The binder covered a mostly helical surface of a hemerythrin domain-containing protein, where a patch of alanine, leucine, isoleucine and proline lay among charged and polar side chains. The starting design was a 92-residue minibinder.

Target sequence: MTEKYANGAQSPAGELALLCASPFDWLASEYDRLKWACVRLQATVFDDDLLVSMVTSWLRSDIRLHIAQERDELIPFLMERTESDDDVSAFVERLQKNYSLAEVQVEHLLGFMANKTIVPMALRDDILHLAACERQHLALFSAIGLPLLRLRTPTMELGLLSDRLASGRGWALSSISRQLN

Starting binder sequence: MEYSFEEVFEIVREKLLSFFESEEELSEFFEELKKDFNNPSVKKYFGGKKDGGLDSLAEFLWQFLTDEEIDELFELLDSDDFDEEEAKKIFR

Predicted structure:
């Protein structure tokens, strides 16, 4: 498999530059990458030689990181900026339930795959189910969550959103900022 | 041609079903999505311009359909001789 389908092949400086320039364009690109990761896994989930290392990478680097980004950065950012007519409580409650269910599924899979090289056939349906749930969630957040964030994020606060997303990823946003200034 | 979120969803329903465990699960997801689109702020964002609702629907559909399928869907919806049942067959 070529590294062009693994986000780890992209330079952090290039991703950081896009994030600084347009956090919403970066988010759209990230959601597309996450969809693609799910599509590739769904296509190979029943292959006899499906590697635990491949699924583990997807669980930790794609699903968990994405959940943390939404739960710890995007949702709080939105909730600090909602207005009375947004009425987002039911939507946010549904997202929080989805995160809790996904974390249980991730922990289940990681536990049963521990110390194995090939994914047991008994887990393949569970992996397929989680991938489908992830795509449903990506669709929901892209259609509802991101538009609400766009509506409620003033232009002057785009840099703050970029900072929070970069910090959650461990990227050094300040080094690019110092260079440009 | 005017079309609603429900009309487009019915056209692509069979295609979307392959991403859900059951028709019941898909129907529940659709009903929750309808509630979200009826949220006043979401409606303002997507319904404030004539084409804004289509952008929201396209954003949702791109998680499930290819770019080619999206282009084909909107070509069919814009056709003077649009036939919903034929469209459903294309998006099975």
């Amino acid at each position: 498999m070529t590294e062009k389908y693994a986000n780890g092949a992209q330079s952090p400086a290039g991703e950081l530059a896009l994030l600084c320039a347009s956090p919403f364009d970066w988010l759209a690109s990230e959601y597309d990458r996450l969809k693609w990761a799910c599509v590739r896994l769904q296509a190979t989930v029943f292959d006899d030689d499906l590697l635990v290392s491949m699924v583990t990478s997807w669980l930790r680097s794609d699903i968990r990181l994405h959940i943390a980004q939404e739960r710890d950065e995007l949702i709080p950012f939105l909730m600090e900026r909602t207005e009375s007519d947004d009425d987002v409580s039911a939507f946010v409650e549904r997202l929080q339930k989805n995160y809790s269910l996904a974390e249980v599924q991730v922990e289940h899979l990681l536990g049963f795959m521990a110390n194995k090289t090939i994914v047991p056939m008994a887990l393949r349906d569970d992996i397929l189910h989680l991938a489908a749930c992830e795509r449903q969630h990506l669709a929901l957040f892209s259609a509802i969550g991101l538009p609400l964030l766009r509506l409620r994020t003033p232009t002057m606060e785009l840099g703050l959103l970029s900072d929070r997303l970069a910090s959650g990823r461990g990227w050094a946003l300040s080094s690019i900022s110092r260079q440009l200034n | 041609m005017e079309y609603s979120f429900e009309e487009v969803f019915e056209i692509v329903r069979e295609k979307l079903l392959s991403f859900f465990e059951s028709e019941e699960e898909l129907s529940e997801f659709f009903e929750e999505l309808k509630k979200d689109f009826n949220n006043p702020s979401v409606k303002k964002y997507f319904g404030g311009k004539k084409d804004g609702g289509l952008d929201s629907l396209a954003e949702f559909l791109w998680q499930f359909l290819t770019d080619e399928e999206i282009d084909e869907l909107f070509e069919l919806l814009d056709s003077d001789d649009f036939d919903e049942e034929e469209a459903k067959k294309i998006f099975r």

The binder's second and third helices lay against target A143, I144, P147 and L148, with polar contacts to R94 and D86. Its first and fourth helices met target R135 and Q136, and the fourth also reached K35 and A139. All structures and the effects of all mutations were inferred by computation, and none was measured.

## Design 1: E21D and L65M

Both mutations fell in binder loops, where E21 had hydrogen-bonded to target H129 and L65 had grazed target K35. As a result of the pair, predicted affinity increased, and this design became the running best. D21 and M65 only brushed those same partners, so the contacts did not explain the gain, and neither mutation could be credited alone.

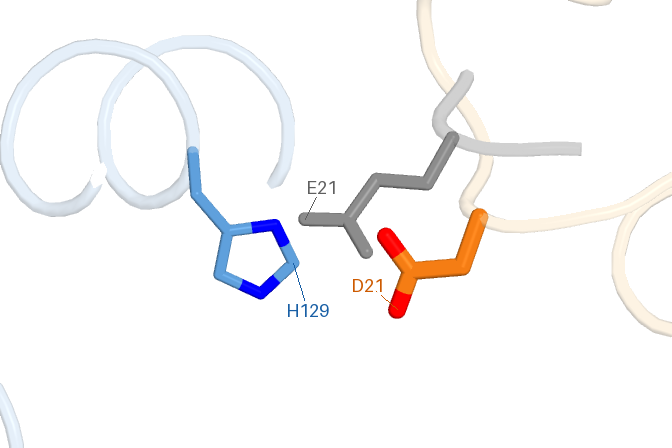
E21D beside target H129, with the old side chain in gray, the new one in orange and the target's residues in blue. Only one of the repeated predictions is pictured each time, with dashes for its possible hydrogen bonds; some don't hold up in repeat predictions, and the text doesn't count them.

## Design 2: D21Q and F64Q

Binder D21 had lightly touched target H129, while F64, in helix 4, had rested against target R135, Q136 and A139. Introducing the two glutamines sharply decreased predicted affinity. The binder could no longer be placed reliably. Losing the broad phenyl face was a plausible cause, though D21Q may have contributed.

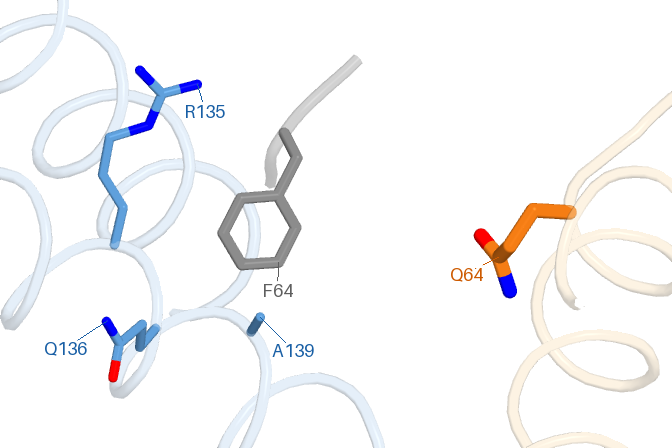
F64Q laid onto the earlier design's pose, with target R135, Q136 and A139.

## Design 3: D21E and L33Y

This design restored glutamate at binder position 21, near target H129, and replaced L33, which had leaned on target I144 from helix 2. With both introduced, the verdict for predicted binding was severe impairment. No dependable binding arrangement emerged. Since the starting design had accommodated E21, suspicion fell on the tyrosine, perhaps too bulky for the space beside I144.

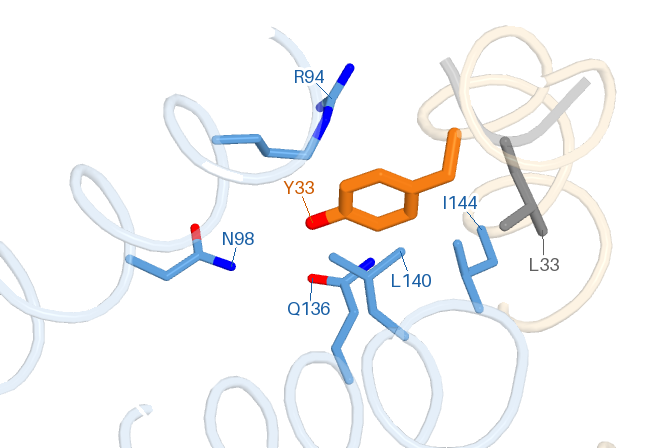
L33Y with target R94, N98, Q136, L140 and I144.

## Design 4: Y45L and F64Y

Binder Y45, in helix 3, had lain against target P147 and R150, and F64 against target R135, Q136 and A139. The double variant was predicted to be a far weaker binder than the running best. Its position on the target was uncertain. Leucine removed a flat ring at one site and tyrosine added a hydroxyl at the other, and either could have been responsible.

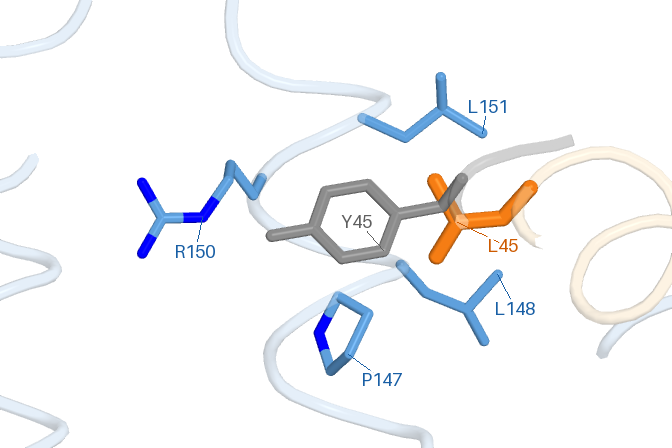
Y45L with target P147, L148, R150 and L151.

## Design 5: E32Q and A58L

Binder E32, in helix 2, had formed a salt bridge with target R94, whereas A58, in helix 4, had no consistent target partner. As a result of these mutations, computed affinity decreased. Q32 still touched R94 but lacked the charge to pair with it, and L58 found no partner either. The lost salt bridge was the likelier cause, although contacts also shifted elsewhere, with binder V42 leaving target I144.

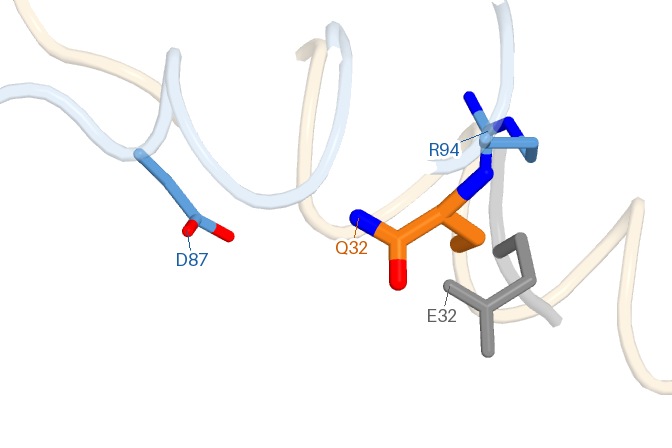
E32Q with target D87 and R94.

## Design 6: V42N and F60W

Binder V42, in helix 3, had nestled against target I144 and L148, and F60, in helix 4, had covered target A139 and A143. Introducing both mutations greatly decreased modelled affinity. The complex had no well-defined geometry. Asparagine may have suited its nonpolar neighbours poorly, or tryptophan may have been too large for the close approach to the alanines.

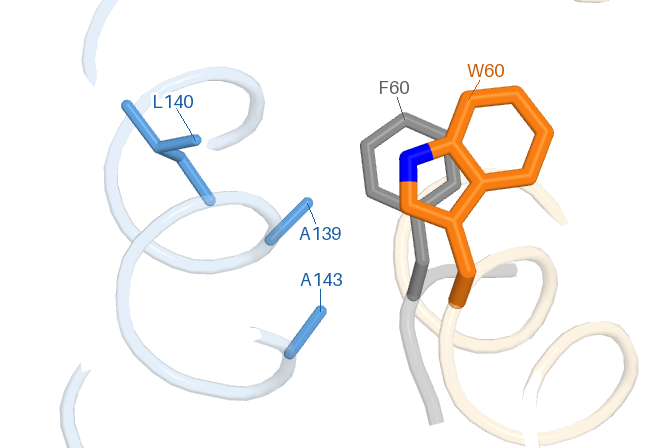
F60W laid onto the earlier design's pose, with target A139, L140 and A143.

## Design 7: F46I

Binder F46, in helix 3, had rested on target P147. With isoleucine there, the verdict for predicted binding was impairment. I46 only skimmed the proline, and hydrogen bonds from binder N39 and S41 to target D86 and R152, respectively, disappeared, though new contacts formed elsewhere. Aromatic rings stack well against proline, and the shorter, branched side chain probably could not supply that face.

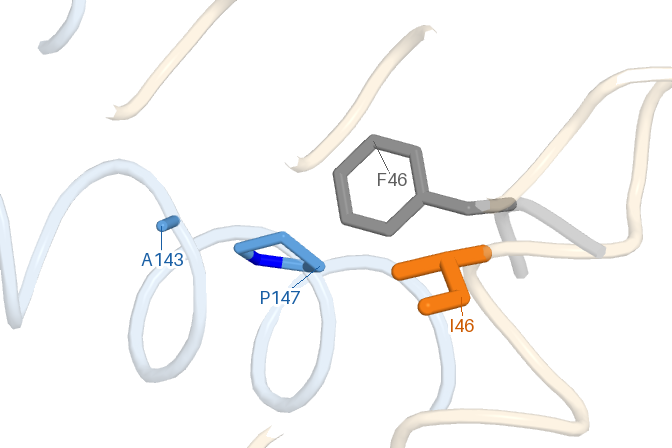
F46I with target A143 and P147.

## Design 8: F37Y

Binder F37, in helix 2, had sat against target A143 and I144. The F37Y variant was predicted to bind more weakly than the running best. Y37 lost A143 and kept only slight contact with I144. Burying a hydroxyl without a partner is costly, which may have pushed the ring away from this nonpolar patch.

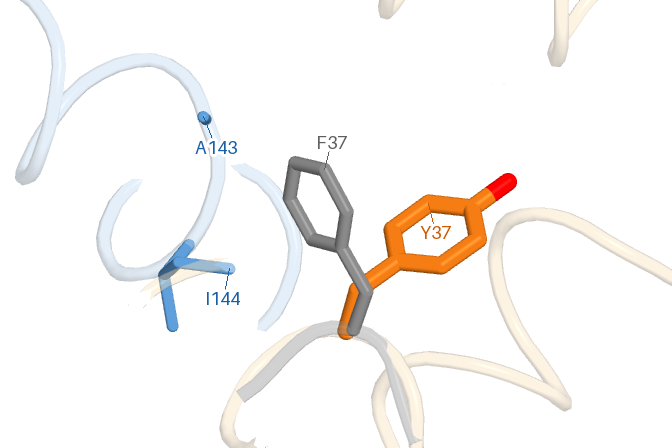
F37Y with target A143 and I144.

## Design 9: F64N

This mutation alone replaced the binder ring that had spanned target R135, Q136 and A139. As a result of F64N, predicted affinity fell steeply. No trustworthy placement remained. Together with the paired glutamine and tyrosine substitutions, this suggested that the site needed a large, wholly nonpolar side chain, though only asparagine was tested by itself.

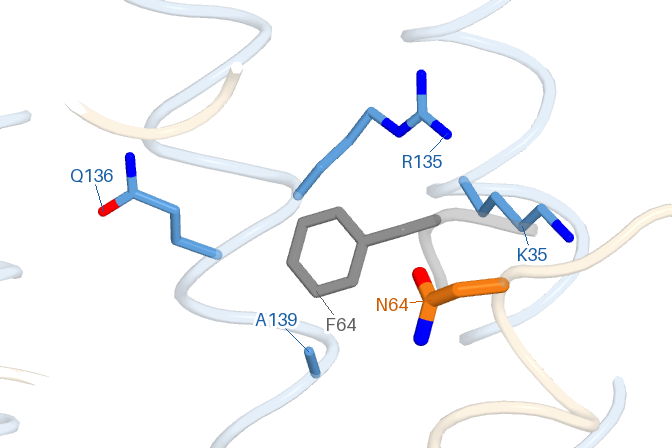
F64N laid onto the earlier design's pose, with target K35, R135, Q136 and A139.

## Design 10: N39D and F60W

Binder N39, in a loop, had hydrogen-bonded to the backbone of target D86, and F60 had covered target A139 and A143. Introducing this pair greatly decreased expected affinity. How the binder would sit was unresolved. F60W was shared with design 6, making crowding a reasonable suspect, but aspartate could also have been repelled by target D85, D86 and D87.

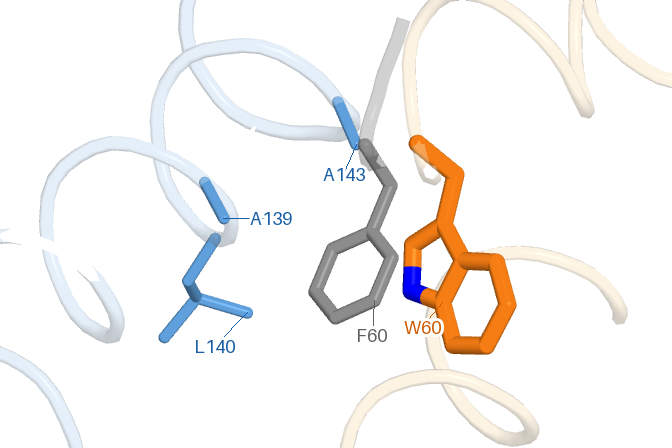
F60W laid onto the earlier design's pose, with target A139, L140 and A143.

## Design 11: F29D

Binder F29, in helix 2, had made only glancing contact with target Q136 and L140. With aspartate in its place, the verdict for predicted binding was severe impairment. The binder had no convincing position on the target. Such light contacts hardly explained so large a loss, so the ring may have supported the binder's own fold, or a charge may have been unwelcome near L140.

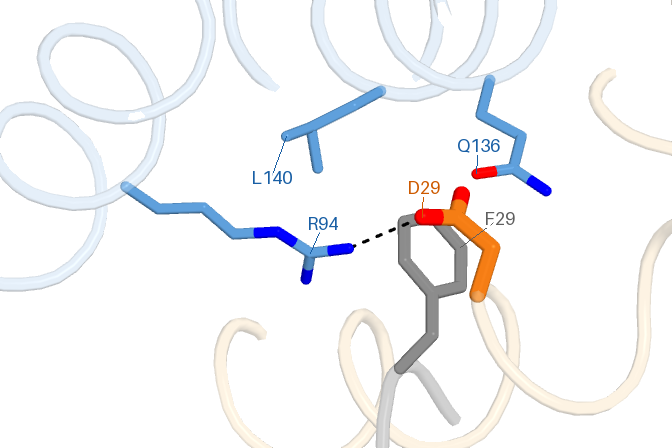
F29D with target R94, Q136 and L140.

## Design 12: D36F

Binder D36, in helix 2, had formed a salt bridge with target R94 and touched target I144. The D36F variant was a weaker binder than the running best in the prediction. F36 reached target A90, F91, L140 and I144, but the salt bridge was gone, as were the contacts of binder N39 with D86 and V42 with I144. The added nonpolar contact apparently did not repay those losses.

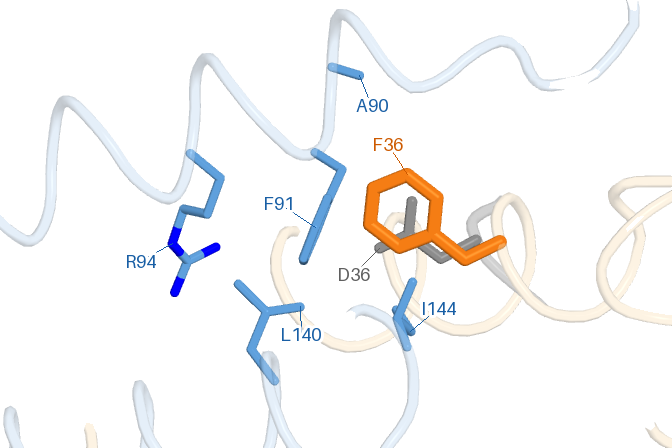
D36F with target A90, F91, R94, L140 and I144.

## Design 13: Q63F

Binder Q63, in helix 4, had touched target L138 and A139 and made a backbone hydrogen bond to target R135. As a result of Q63F, predicted affinity increased, and this design became the running best. F63 kept those contacts and also reached target Y31, K35 and S142. The ring probably filled a recess that glutamine had left partly empty, outweighing the lost contacts of binder N39 with target D86 and binder E59 with target S142.

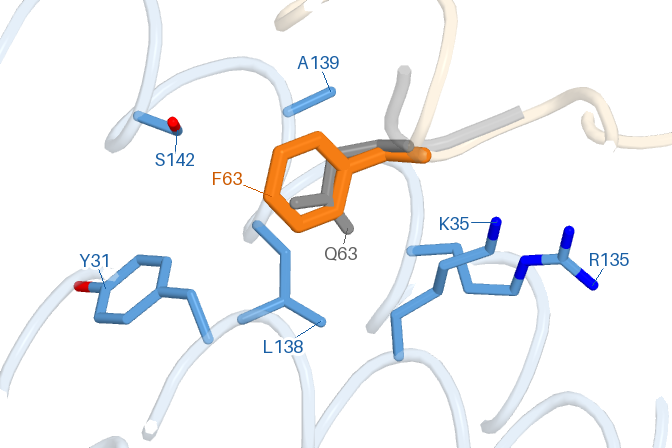
Q63F with target Y31, K35, R135, L138, A139 and S142.

## Design 14: S41L

Binder S41, in helix 3, had hydrogen-bonded to target D86 and R152. Introducing leucine sharply decreased computed affinity. The binder could not be docked with any certainty. Leucine has no hydroxyl to offer these charged partners, and its bulk probably fitted poorly between them.

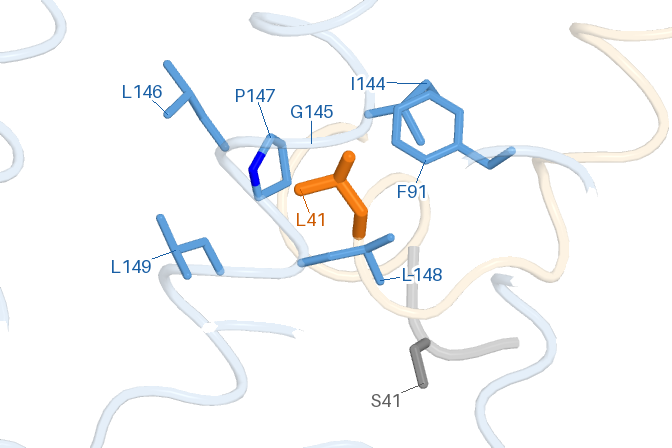
S41L laid onto the earlier design's pose, with target residues including F91, I144, P147 and L148.

## Design 15: Y45Q

Binder Y45 had lain against target P147 and R150, also hydrogen-bonding to the arginine. With glutamine substituted, the verdict for predicted binding was impairment. Q45 touched target P147 and L151 but lost R150, and neighbouring binder F46 slipped off P147. Tyrosine's ring and hydroxyl seemed suited to serving proline and arginine together, a reading consistent with the earlier design containing Y45L.

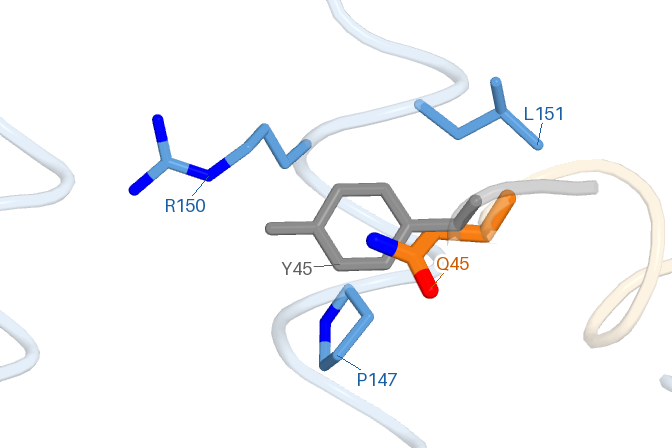
Y45Q with target P147, R150 and L151.

## Design 16: M65Y

Binder M65, in the loop after helix 4, had made a backbone hydrogen bond to target K35. The M65Y variant was predicted to bind about as well as the running best, which was retained. Y65 kept the bond, while binder N39 switched from the backbone of target D87 to that of D86. A main-chain contact at position 65 would be expected to depend little on the side chain.

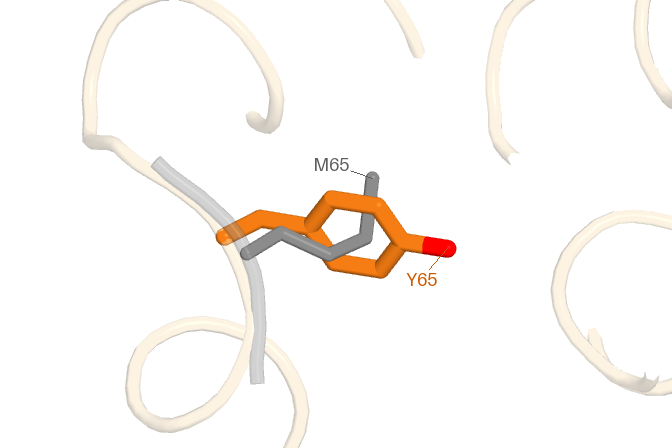
M65Y, with no target residue close enough to be drawn.

## Design 17: F46Y

Binder F46 had continued to rest on target P147. As a result of F46Y, modelled affinity increased, and this design became the running best. Y46 preserved the proline contact and added a hydrogen bond to the backbone of target A143, although binder N39 lost its bond to target D87. Unlike isoleucine, tyrosine kept the aromatic face, and its hydroxyl found a partner, which Y37 had apparently lacked.

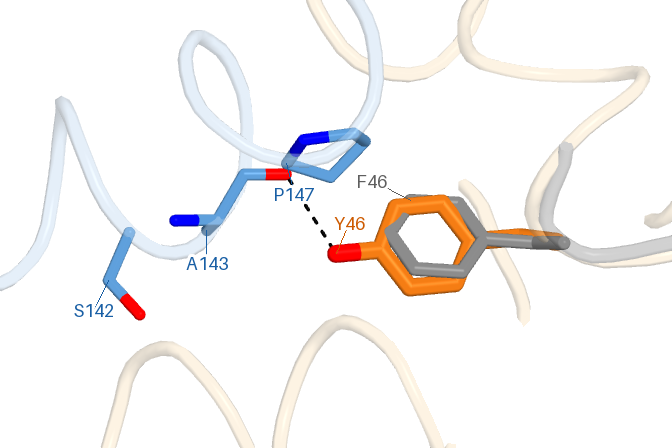
F46Y with target S142, A143 and P147.

## Design 18: M65Y

The mutation was repeated with binder Y46 in place, where M65 still bonded to target K35 through its backbone. Introducing M65Y left predicted affinity essentially unchanged, and methionine was kept. The backbone bond persisted, while binder Y45 lost contact with target L151. Again, the side chain at position 65 appeared to contribute little.

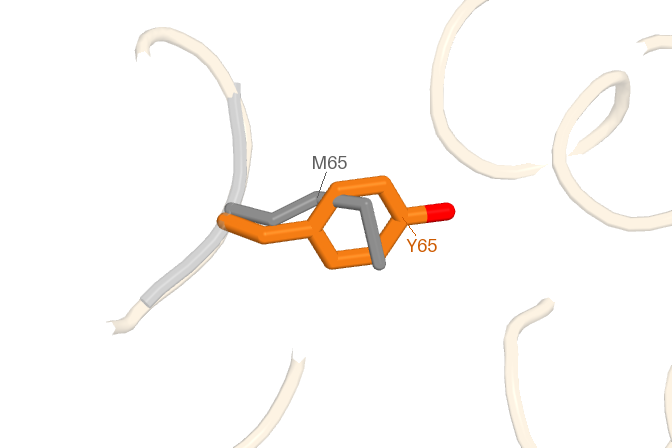
M65Y, without any target residue near enough to show.

## What the target wanted

The best design overall was design 17, carrying E21D, F46Y, Q63F and L65M. It was predicted to bind far better than the starting design, with a confidently modelled interface.

Final binder sequence: MEYSFEEVFEIVREKLLSFFDSEEELSEFFEELKKDFNNPSVKKYYGGKKDGGLDSLAEFLWFFMTDEEIDELFELLDSDDFDEEEAKKIFR

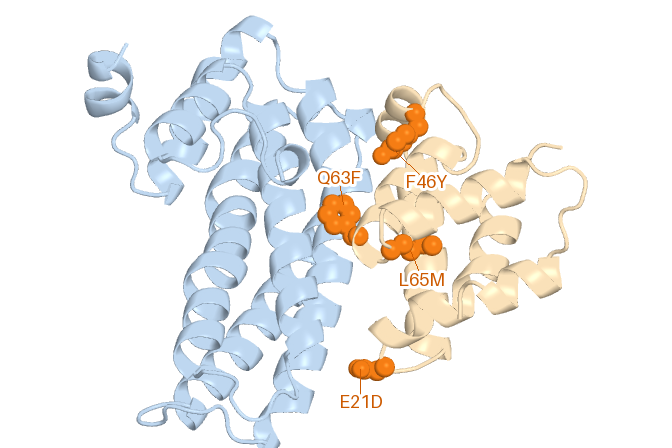
The final complex, with the target in pale blue, the binder in pale orange and side chains that differ from the start as orange spheres.

The predictions favored aromatic side chains over the target's nonpolar surface: binder F63 between target Y31, K35 and L138, F64 against R135, Q136 and A139, and F37 against A143 and I144. Beside target P147 they favored binder Y45 and Y46, whose hydroxyls could reach R150 and the A143 backbone. Binder F29 was worth keeping despite its slight contact. So, more tentatively, were L33, V42 and F60, which were changed only in pairs.

Around that patch, the predictions favored matched polar groups: a small hydrogen-bonding residue at binder position 41 for target D86 and R152, and acids at binder positions 36 and, less certainly, 32 for target R94. Binder position 65 accepted methionine or tyrosine, and the preference at position 21 remained unsettled. The changes to avoid, by these predictions, were replacing interface rings with smaller or polar side chains, adding a hydroxyl where it had no partner, and trading a salt bridge or serine's hydrogen bonds for nonpolar bulk.